# An antibody Fv against a redoxin domain-containing protein

Target, a redoxin domain-containing protein from Actinomycetes: IRGLHCPVCRKQLSELDKRLTDLREAGVGRVVAVSMESAERSAQLVEQWHLDNLPVAHGLSEEAARDWGLHLSHAIKDGEPDVFNEPGMFVLDQDGTLFWSSVASMPFGRPAVDDLIAGLRFVQKHDYPARGAA

Starting Fv, numbered sequentially along each chain: VH: EVQLVQSGAEVKKPGASVKVSCKASGYTFKNHTMYWVRQAPGQGLEWIGEIFPIFGAINFNEKFKSRATLTVDTSTSTAYLELSSLRSEDTAVYYCARDIEDNYWGQGTLVTVSS VL: DIQMTQSPSSLSASVGDRVTITCKASQNVHGLLAWFQQKPGKAPKGLIYSANKLQSGVPSRFSGSGSGTDFTLTISSLQPEDFATYYCQQYGGQVWTFGQGTKVEIK

Folding the sequences together gives this model.
Amino acid sequence: IRGLHCPVCRKQLSELDKRLTDLREAGVGRVVAVSMESAERSAQLVEQWHLDNLPVAHGLSEEAARDWGLHLSHAIKDGEPDVFNEPGMFVLDQDGTLFWSSVASMPFGRPAVDDLIAGLRFVQKHDYPARGAA
Amino acid sequence: EVQLVQSGAEVKKPGASVKVSCKASGYTFKNHTMYWVRQAPGQGLEWIGEIFPIFGAINFNEKFKSRATLTVDTSTSTAYLELSSLRSEDTAVYYCARDIEDNYWGQGTLVTVSS
Amino acid sequence: DIQMTQSPSSLSASVGDRVTITCKASQNVHGLLAWFQQKPGKAPKGLIYSANKLQSGVPSRFSGSGSGTDFTLTISSLQPEDFATYYCQQYGGQVWTFGQGTKVEIK
Repeated sequence: IRGLHCPVCRKQLSELDKRLTDLREAGVGRVVAVSMESAERSAQLVEQWHLDNLPVAHGLSEEAARDWGLHLSHAIKDGEPDVFNEPGMFVLDQDGTLFWSSVASMPFGRPAVDDLIAGLRFVQKHDYPARGAA
Repeated sequence: EVQLVQSGAEVKKPGASVKVSCKASGYTFKNHTMYWVRQAPGQGLEWIGEIFPIFGAINFNEKFKSRATLTVDTSTSTAYLELSSLRSEDTAVYYCARDIEDNYWGQGTLVTVSS
Repeated sequence: DIQMTQSPSSLSASVGDRVTITCKASQNVHGLLAWFQQKPGKAPKGLIYSANKLQSGVPSRFSGSGSGTDFTLTISSLQPEDFATYYCQQYGGQVWTFGQGTKVEIK
């Protein structure tokens, strides 16, 4: 996620926090939100957005963000960090192999939580393999 | 085989800092989370936080995050817990463990805080 | 934080007894509950995860049950090596918390 300055991130994480049981039933072991935010700003985010269950990890390095293929942005408004990552979603297998990814250069165009859950249920029911590996 | 080997016992004075290491072997370090738990003498267990080495990202128990720092060194497959502004209440055995639904623990590191 | 309350705090039992330990959460933990065994001077050992799933290498006499806020660890036939302290832990909330422990002693 982009960070405390992002209302679209707030909406997405608030929904994920409420849907963790659905994700586990669809076969997901752990869900974690990650940002380049500091410890202090991450704590403010959890408190202000009322994230009771969804773990929010902080301190994602610029190098790690780029290694995962996330886009980075500089601030264009007061209240934005000098540099921060744009959104990405990564589903990993138990051995750490990438199964499903979605990366955006904008705060918009993220996978809807319902679509993610439906897709994961399909994968589980049909033993559907990872795609995009050619 | 998976092994987590922690640094040796420490004796510290109040106000000091301590850094406990946890060297991992037998698996791909980046692919698994590491979390830290402590146990005061004769007391129960307390979760401190976790680190995701693949991202270098961390999540703390809010009780500790002003004083606790979790880091990793992926080149040496080692996780670190640093606890600052030590008080006598921080006297405990500190454990590292891999993944919450896993069963791999370090041997524990006794940290004693006394004046 | 989600408080975890174990019952009983201690118990005495004989080899072959059926032992039941309960754990109550102050809020729903969504089945994300683990049980640990700890012997003096040793690290905790995981027994159960996700409320009812047995860890690899753990004897089948151990079982977990429960949902929501109420969880139970059962040892169907107590063995000499089972005399230890048992902890529950929730990992469904933001901060993971443990019960205070249940000491199982030989009668």

All structures and binding outcomes here were predicted by computation, and none was measured in an experiment.

## Heavy CDR-H2 and the target's Arg24

The first trial, heavy N31S+F55L+A57L, scored far below the starting design. Heavy Asn31 had hydrogen-bonded to the backbone of target Asp95, heavy Phe55 had rested against target Val34, Leu60 and Trp68, and heavy Ala57 had met the target's own Ala57. The variant could not be placed reliably, so the responsible change was unclear. The starting design remained the parent sequence, the best so far and the basis for the next trial.

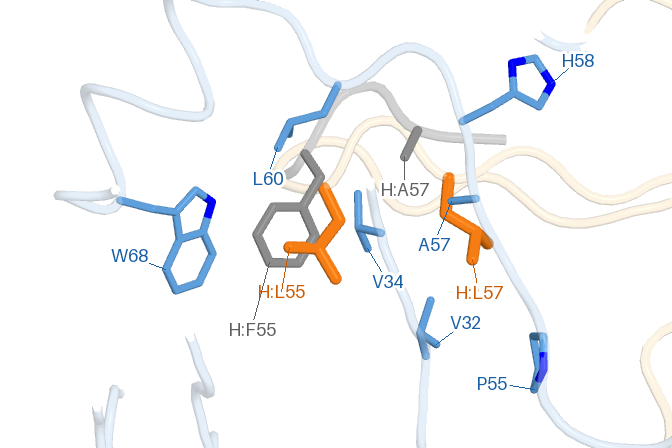
Heavy F55L+A57L near target Val34, Ala57, Leu60 and Trp68, with old side chains gray, new ones orange and target residues blue. Dashes in these pictures mark polar contacts in a single prediction; the discussion ignores those that don't recur across predictions.

Heavy I54S+D102N with light S50E was a better predicted binder and became the parent sequence. Light Ser50 had hydrogen-bonded to target Arg24, whereas glutamate lay against that arginine and formed a salt bridge. Heavy Ser54 preserved isoleucine's backbone hydrogen bond and contact with target Trp68, and heavy position 102 had no lasting contact in either form. The new charge pair was the likeliest source of the gain, though it was not tested alone.

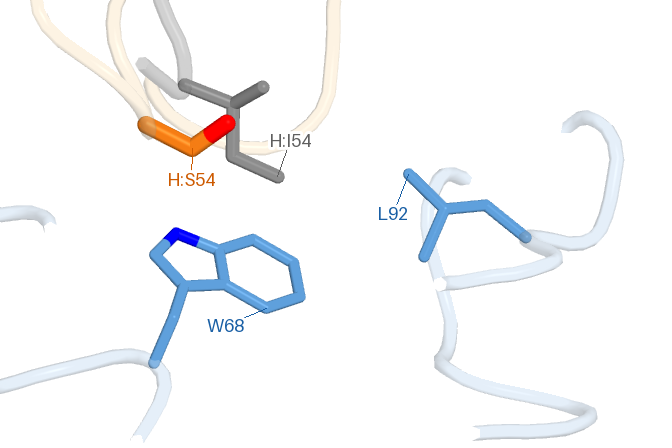
Heavy I54S beside target Trp68 and Leu92.

## The light-chain loops and the hydrophobic contacts of CDR-H2

Light G31Y+Y49F+G92H underperformed the parent sequence in silico. Both glycines had only grazed the target. Light Tyr31 now leaned on target Arg24 and light His92 hydrogen-bonded to target Asn53, while light Phe49 lost tyrosine's faint contact with target Gln94. Nearby, light His30 gave up contacts with target Leu20, Arg24 and Asn53, suggesting that the larger side chains gained their contacts at a neighbor's expense.

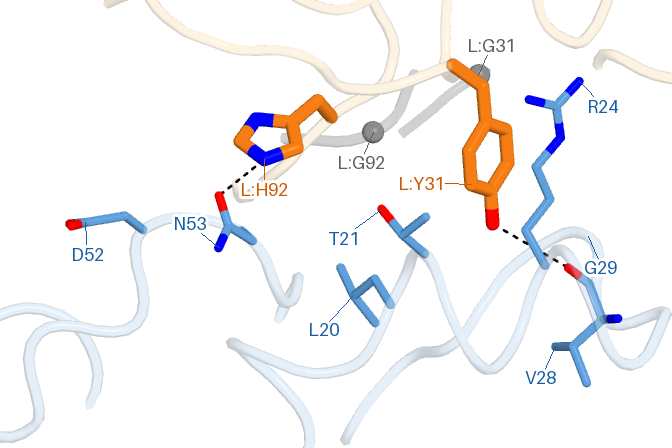
Light G31Y+G92H near target Leu20, Arg24 and Asn53.

Heavy F55E+N59T with light G93R was computed to be highly unfavorable, and no dependable complex emerged. In the parent sequence, heavy Phe55 covered target Leu60 and Trp68, heavy Asn59 touched target Ala57, and light Gly93 brushed target Asn53 and Pro55. Placing a carboxylate against a hydrophobic patch was a plausible cost, since burial strips a charge of its water, but the other changes may also have contributed.

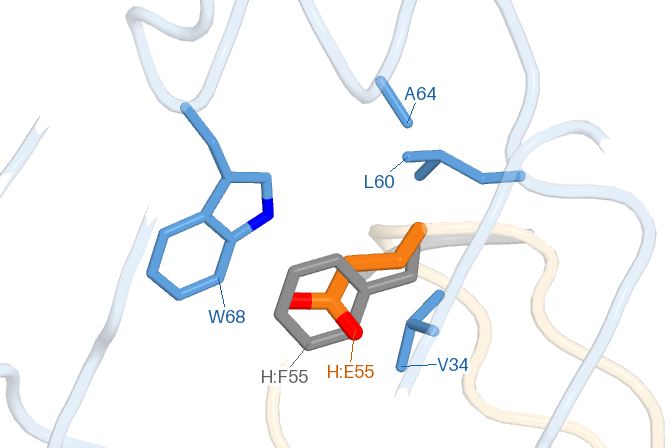
Heavy F55E, laid onto the earlier design's pose, with target Val34, Leu60, Ala64 and Trp68.

Heavy H32R with light Y49I+Y91D was predicted to bind far more weakly. Heavy His32 had lain against target Asp95 and light Tyr91 against target Arg30, with light Tyr49 just reaching target Gln94. Arginine near an aspartate and aspartate near an arginine looked complementary, yet the model found no convincing arrangement. Charge matching evidently could not make up for whatever the three changes disturbed.

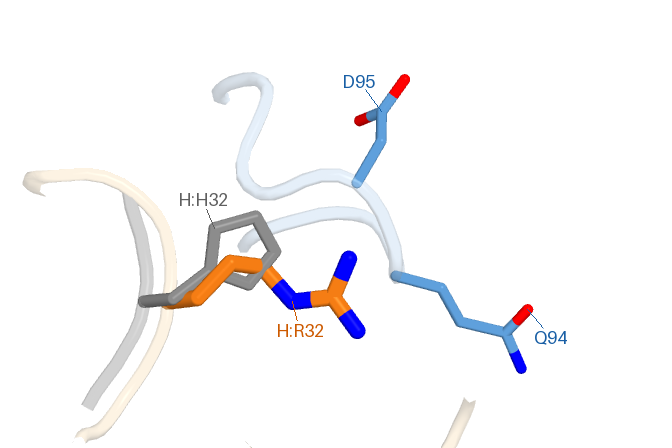
Heavy H32R beside target Gln94 and Asp95.

Light Y49L+G93E+Q94D also scored far below the parent sequence, leaving the binding mode uncertain. Light Tyr49 and Gly93 had made only marginal contacts, but light Gln94 had touched target Val46 and Pro55 and hydrogen-bonded to the backbone of target Val56. Aspartate is shorter and lacks a side-chain hydrogen donor, and two new acids near target Asp52 may have added repulsion.

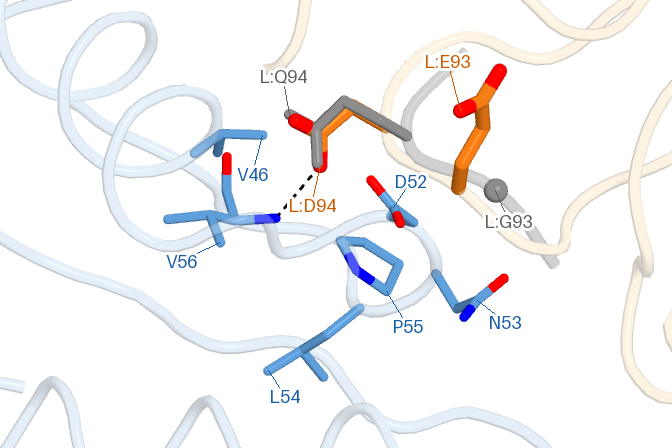
Light G93E+Q94D near target Val46, Asp52, Pro55 and Val56.

Heavy F52D+G56Y with light Q94N was a much poorer predicted binder, again without a trustworthy structure. Aspartate replaced the ring that had covered target Val32 and Ala57, and tyrosine filled a glycine position skirting target His58 and Gly59. Light Asn94 retained an amide but had less reach toward the backbone of target Val56. Lost hydrophobic contact, crowding or the shorter reach could each have mattered.

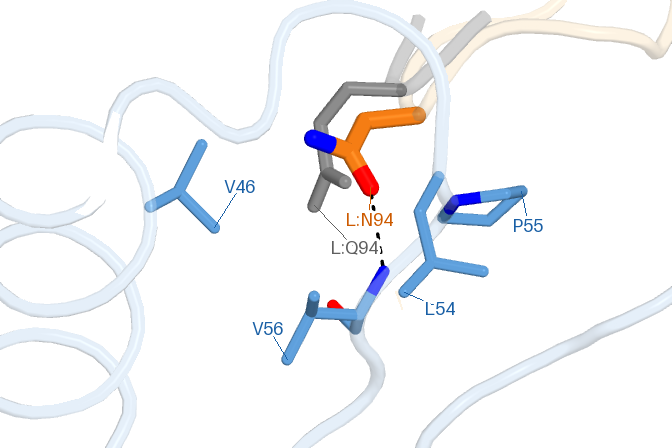
Light Q94N beside target Val46, Leu54, Pro55 and Val56.

## The target's Asp95 loop and Arg30

Heavy N31K+H32F+F55L outperformed the parent sequence in silico and replaced it. Heavy Lys31 stayed against target Gly96 but lost asparagine's hydrogen bond to the Asp95 backbone, and heavy Phe32 took over histidine's contact with target Asp95. Heavy Leu55 kept phenylalanine's contacts with target Leu60 and Trp68 and its backbone hydrogen bond to Ser61, while also reaching Val34. Light Tyr49 gained a hydrogen bond to target Gln94. Because F55L had also appeared in the first trial, that loss probably reflected its companion changes or the different parent sequence.

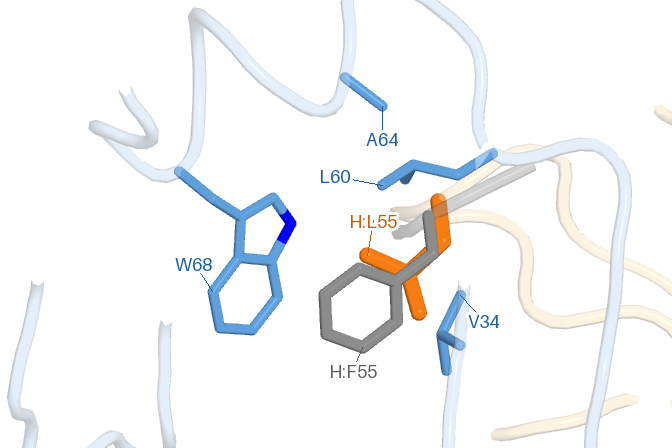
Heavy F55L among target Val34, Leu60, Ala64 and Trp68.

Heavy F52V with light L32P+Y91F scored far below the new parent sequence and yielded no reliable complex. Heavy Phe52 had covered target Val32 and Ala57, light Leu32 had spanned target Arg24, Gly29 and Arg30, and light Tyr91 had rested on Arg30. The replacements shrank the first, constrained the backbone at the second and removed a hydroxyl from the third. Staying hydrophobic was apparently not enough.

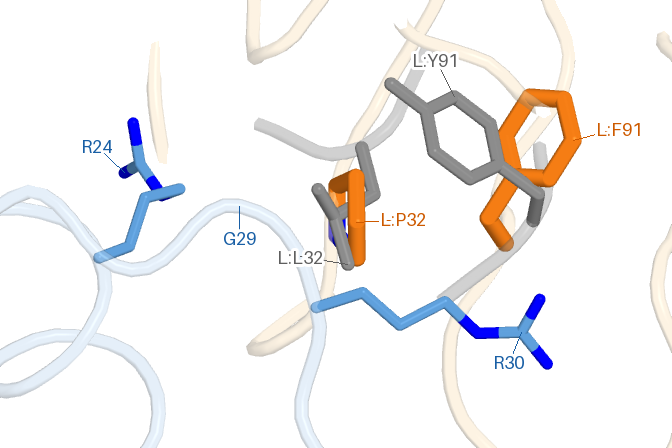
Light L32P+Y91F beside target Arg24, Gly29 and Arg30.

Heavy D99S+I100P with light W96Q was predicted to bind more tightly and was carried forward as the parent sequence. Neither heavy position held a persistent contact before or after, and light Gln96 only skimmed target Arg30, where tryptophan had sat against it. The gains appeared elsewhere: the heavy Glu101 backbone hydrogen-bonded to target Gln94, light Tyr49 settled against that same residue, and light Gln27 bonded to the backbone of target Asp52. The effect was probably indirect, perhaps through proline shaping CDR-H3.

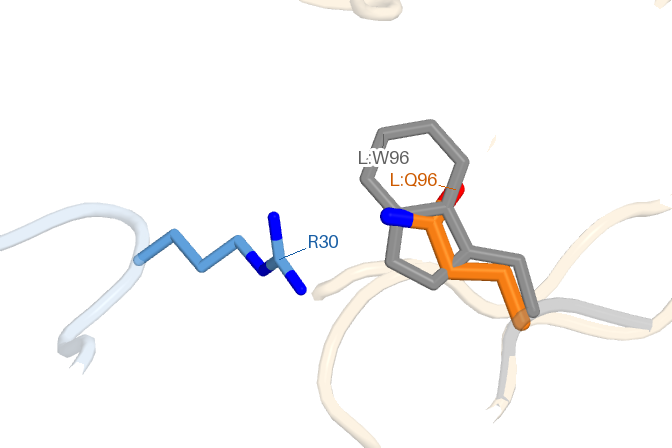
Light W96Q beside target Arg30.

## The target's Val34, Leu60 and Trp68 patch

Heavy L55F+N102D with light H30Q was computed to be unfavorable. Heavy Phe55 still touched target Leu60 and Trp68 but missed Val34. Light Gln30 kept contact with target Leu20 and Arg24 but lacked histidine's hydrogen bonds to Thr21 and Asn53. Heavy Asp102 lost asparagine's light touch on target Gln94, and the hydrogen bonds to that residue from heavy Glu101 and light Tyr49 disappeared too.

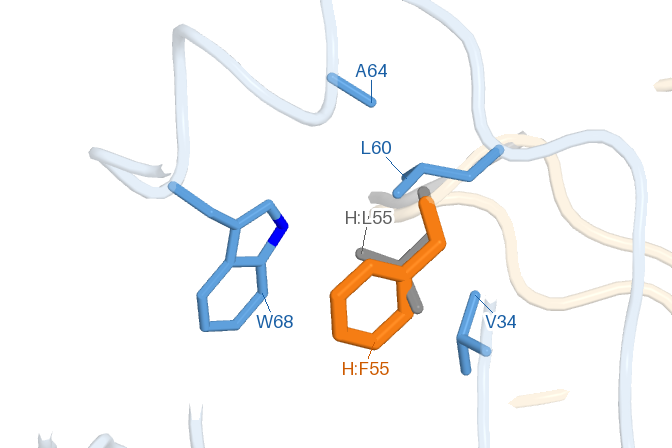
Heavy L55F among target Val34, Leu60, Ala64 and Trp68.

Heavy L55W+N102S with light Y91Q was a poorer predicted binder than the parent sequence. Heavy Trp55 retained target Leu60 and Trp68 and reached Phe90, but gave up Val34 and the backbone bond to Ser61, as though its bulk had shifted the loop. Light Gln91 preserved tyrosine's backbone hydrogen bond to target Arg30. Heavy Ser102 had no stable contact, and the hydrogen bonds to target Gln94 were again lost.

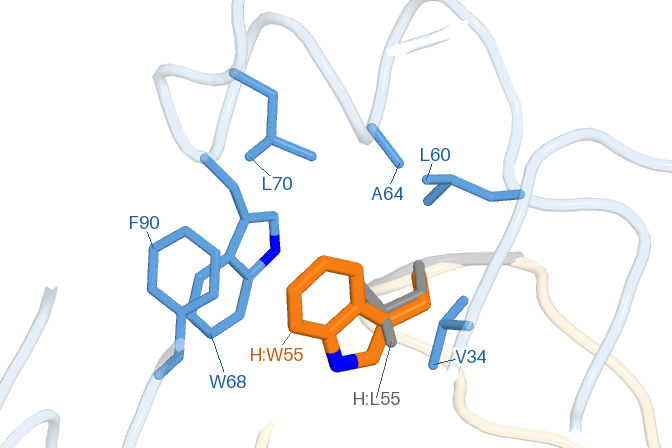
Heavy L55W with target Val34, Leu60, Trp68 and Phe90.

Heavy L55V with light H30S+L32Q underperformed by a wide margin in silico. Heavy Val55 touched target Leu60 and Trp68 but lost Val34 and the Ser61 bond. Of histidine's interactions, light Ser30 kept only the backbone bond to target Arg24. Light Gln32 stayed against Arg24 and hydrogen-bonded to the backbone of target Gly29, but no longer covered Arg30. Contacts thus thinned on both chains, which probably explained the size of the drop.

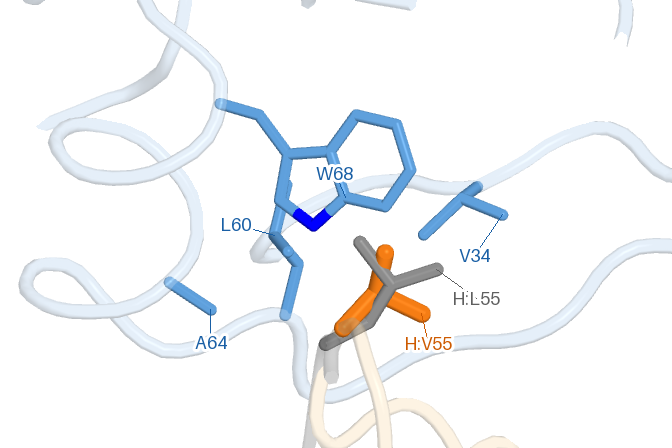
Heavy L55V among target Val34, Leu60, Ala64 and Trp68.

## The charge pairs and the CDR-L3 edge

Heavy E50M+G56M with light G92L scored far below the parent sequence. Heavy Met50 could not maintain glutamate's salt bridge with target Arg30, which paired with heavy Glu101 instead, and Glu101 left target Gln94. Heavy Met56 lay against target Ser61, where glycine had brushed Gly59, and light Leu92, like glycine, made only glancing contacts around target Asn53 and Pro55. The added bulk apparently did not compensate for the rearranged charge pairing.

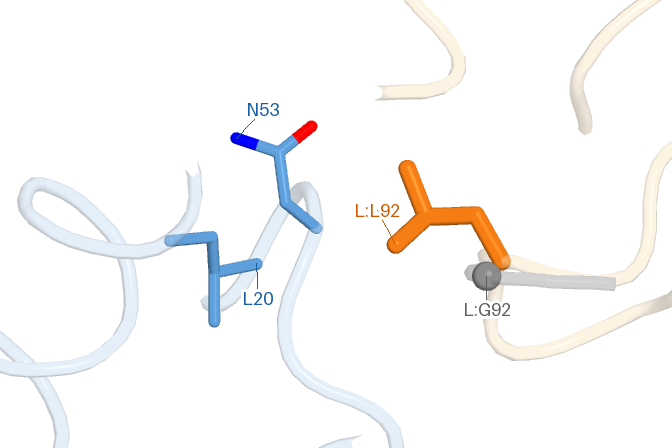
Light G92L near target Leu20 and Asn53.

Heavy N102G with light E50S+Q94K was predicted to bind more weakly. Returning light position 50 to serine removed its salt bridge with target Arg24, in keeping with the earlier gain from glutamate. Light Lys94 traded glutamine's contacts with target Pro55 and Val56 for Val46, Asp52 and a bond to the Leu51 backbone. Heavy Gly102 held no contact, and the hydrogen bonds to target Gln94 vanished once more.

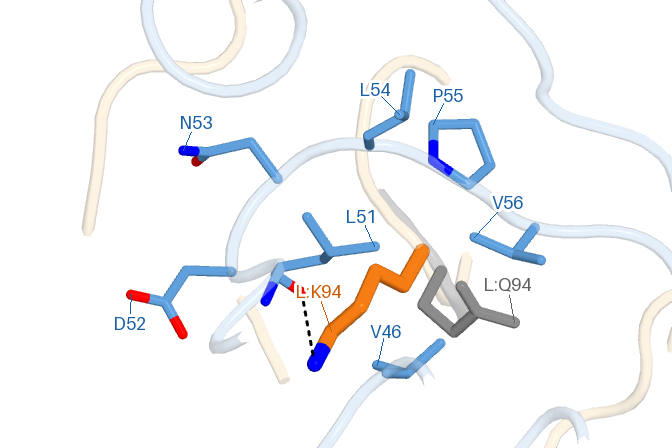
Light Q94K with target Val46, Leu51, Asp52, Pro55 and Val56.

Heavy N59G with light Y91H+Q96F was computed to be strongly unfavorable. Heavy Gly59 lost asparagine's contact with target Ala57. Light His91 kept the backbone bond to target Arg30, and light Phe96 pressed against that arginine more fully than glutamine had. However, heavy Glu101 left target Gln94, light Gln27 lost its bond to target Asp52, and light Lys53 came near the like-charged target Arg24. These scattered effects could not be assigned to any one change.

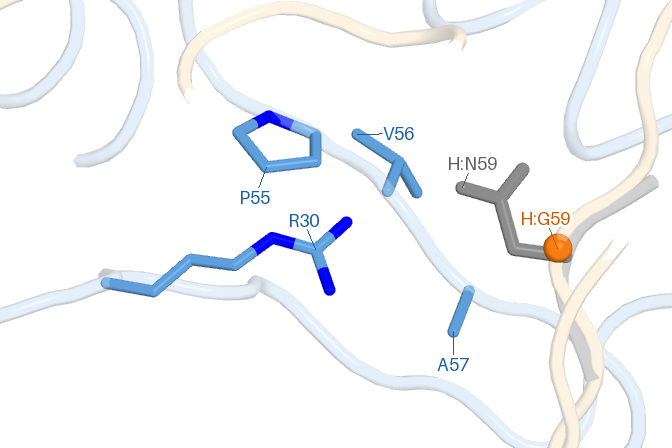
Heavy N59G near target Arg30, Pro55, Val56 and Ala57.

## The interface as a whole

The best design carried heavy N31K+H32F+I54S+F55L+D99S+I100P+D102N and light S50E+W96Q. It scored far above the starting design, and its interface was predicted with confidence.

Final Fv: VH: EVQLVQSGAEVKKPGASVKVSCKASGYTFKKFTMYWVRQAPGQGLEWIGEIFPSLGAINFNEKFKSRATLTVDTSTSTAYLELSSLRSEDTAVYYCARSPENNYWGQGTLVTVSS VL: DIQMTQSPSSLSASVGDRVTITCKASQNVHGLLAWFQQKPGKAPKGLIYEANKLQSGVPSRFSGSGSGTDFTLTISSLQPEDFATYYCQQYGGQVQTFGQGTKVEIK

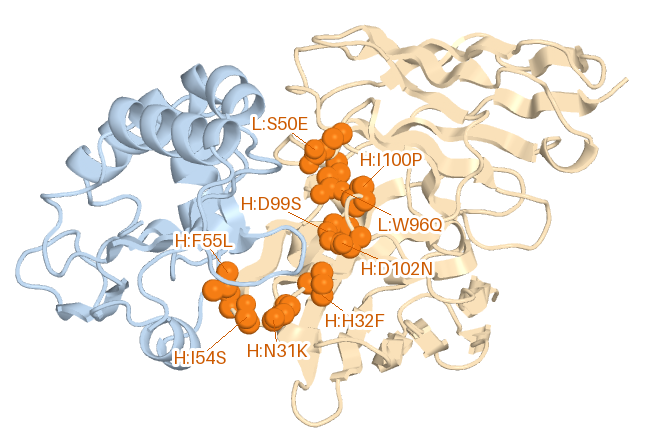
The final complex, with the target pale blue, the binder pale orange and side chains that differ from the start as orange spheres.

Since changes always came in groups, each preference remained an inference. The predictions favored an acid facing each of two target arginines: heavy Glu50 for Arg30 and light Glu50 for Arg24. They also favored hydrophobic side chains of suitable shape, with heavy Phe52 on target Val32 and Ala57, light Leu32 across target Arg24, Gly29 and Arg30, and heavy Leu55 on target Val34, Leu60 and Trp68. Among the later variants at heavy 55, only leucine reached all three.

The favored polar contacts came from light His30 to target Thr21 and Asn53, light Gln94 to the target Val56 backbone, and the CDR-H2 backbone to target His58, Ser61 and Trp68. Target Gln94 was best served by light Tyr49 and the heavy Glu101 backbone, with asparagine alongside at heavy 102.

The predictions argued against combinations that put acids on the hydrophobic patches, removed either salt bridge, shrank heavy Phe52 or light Gln94, or enlarged the glycines at heavy 56 and light 31, 92 and 93. They favored preserving the existing network over adding a new contact at its expense.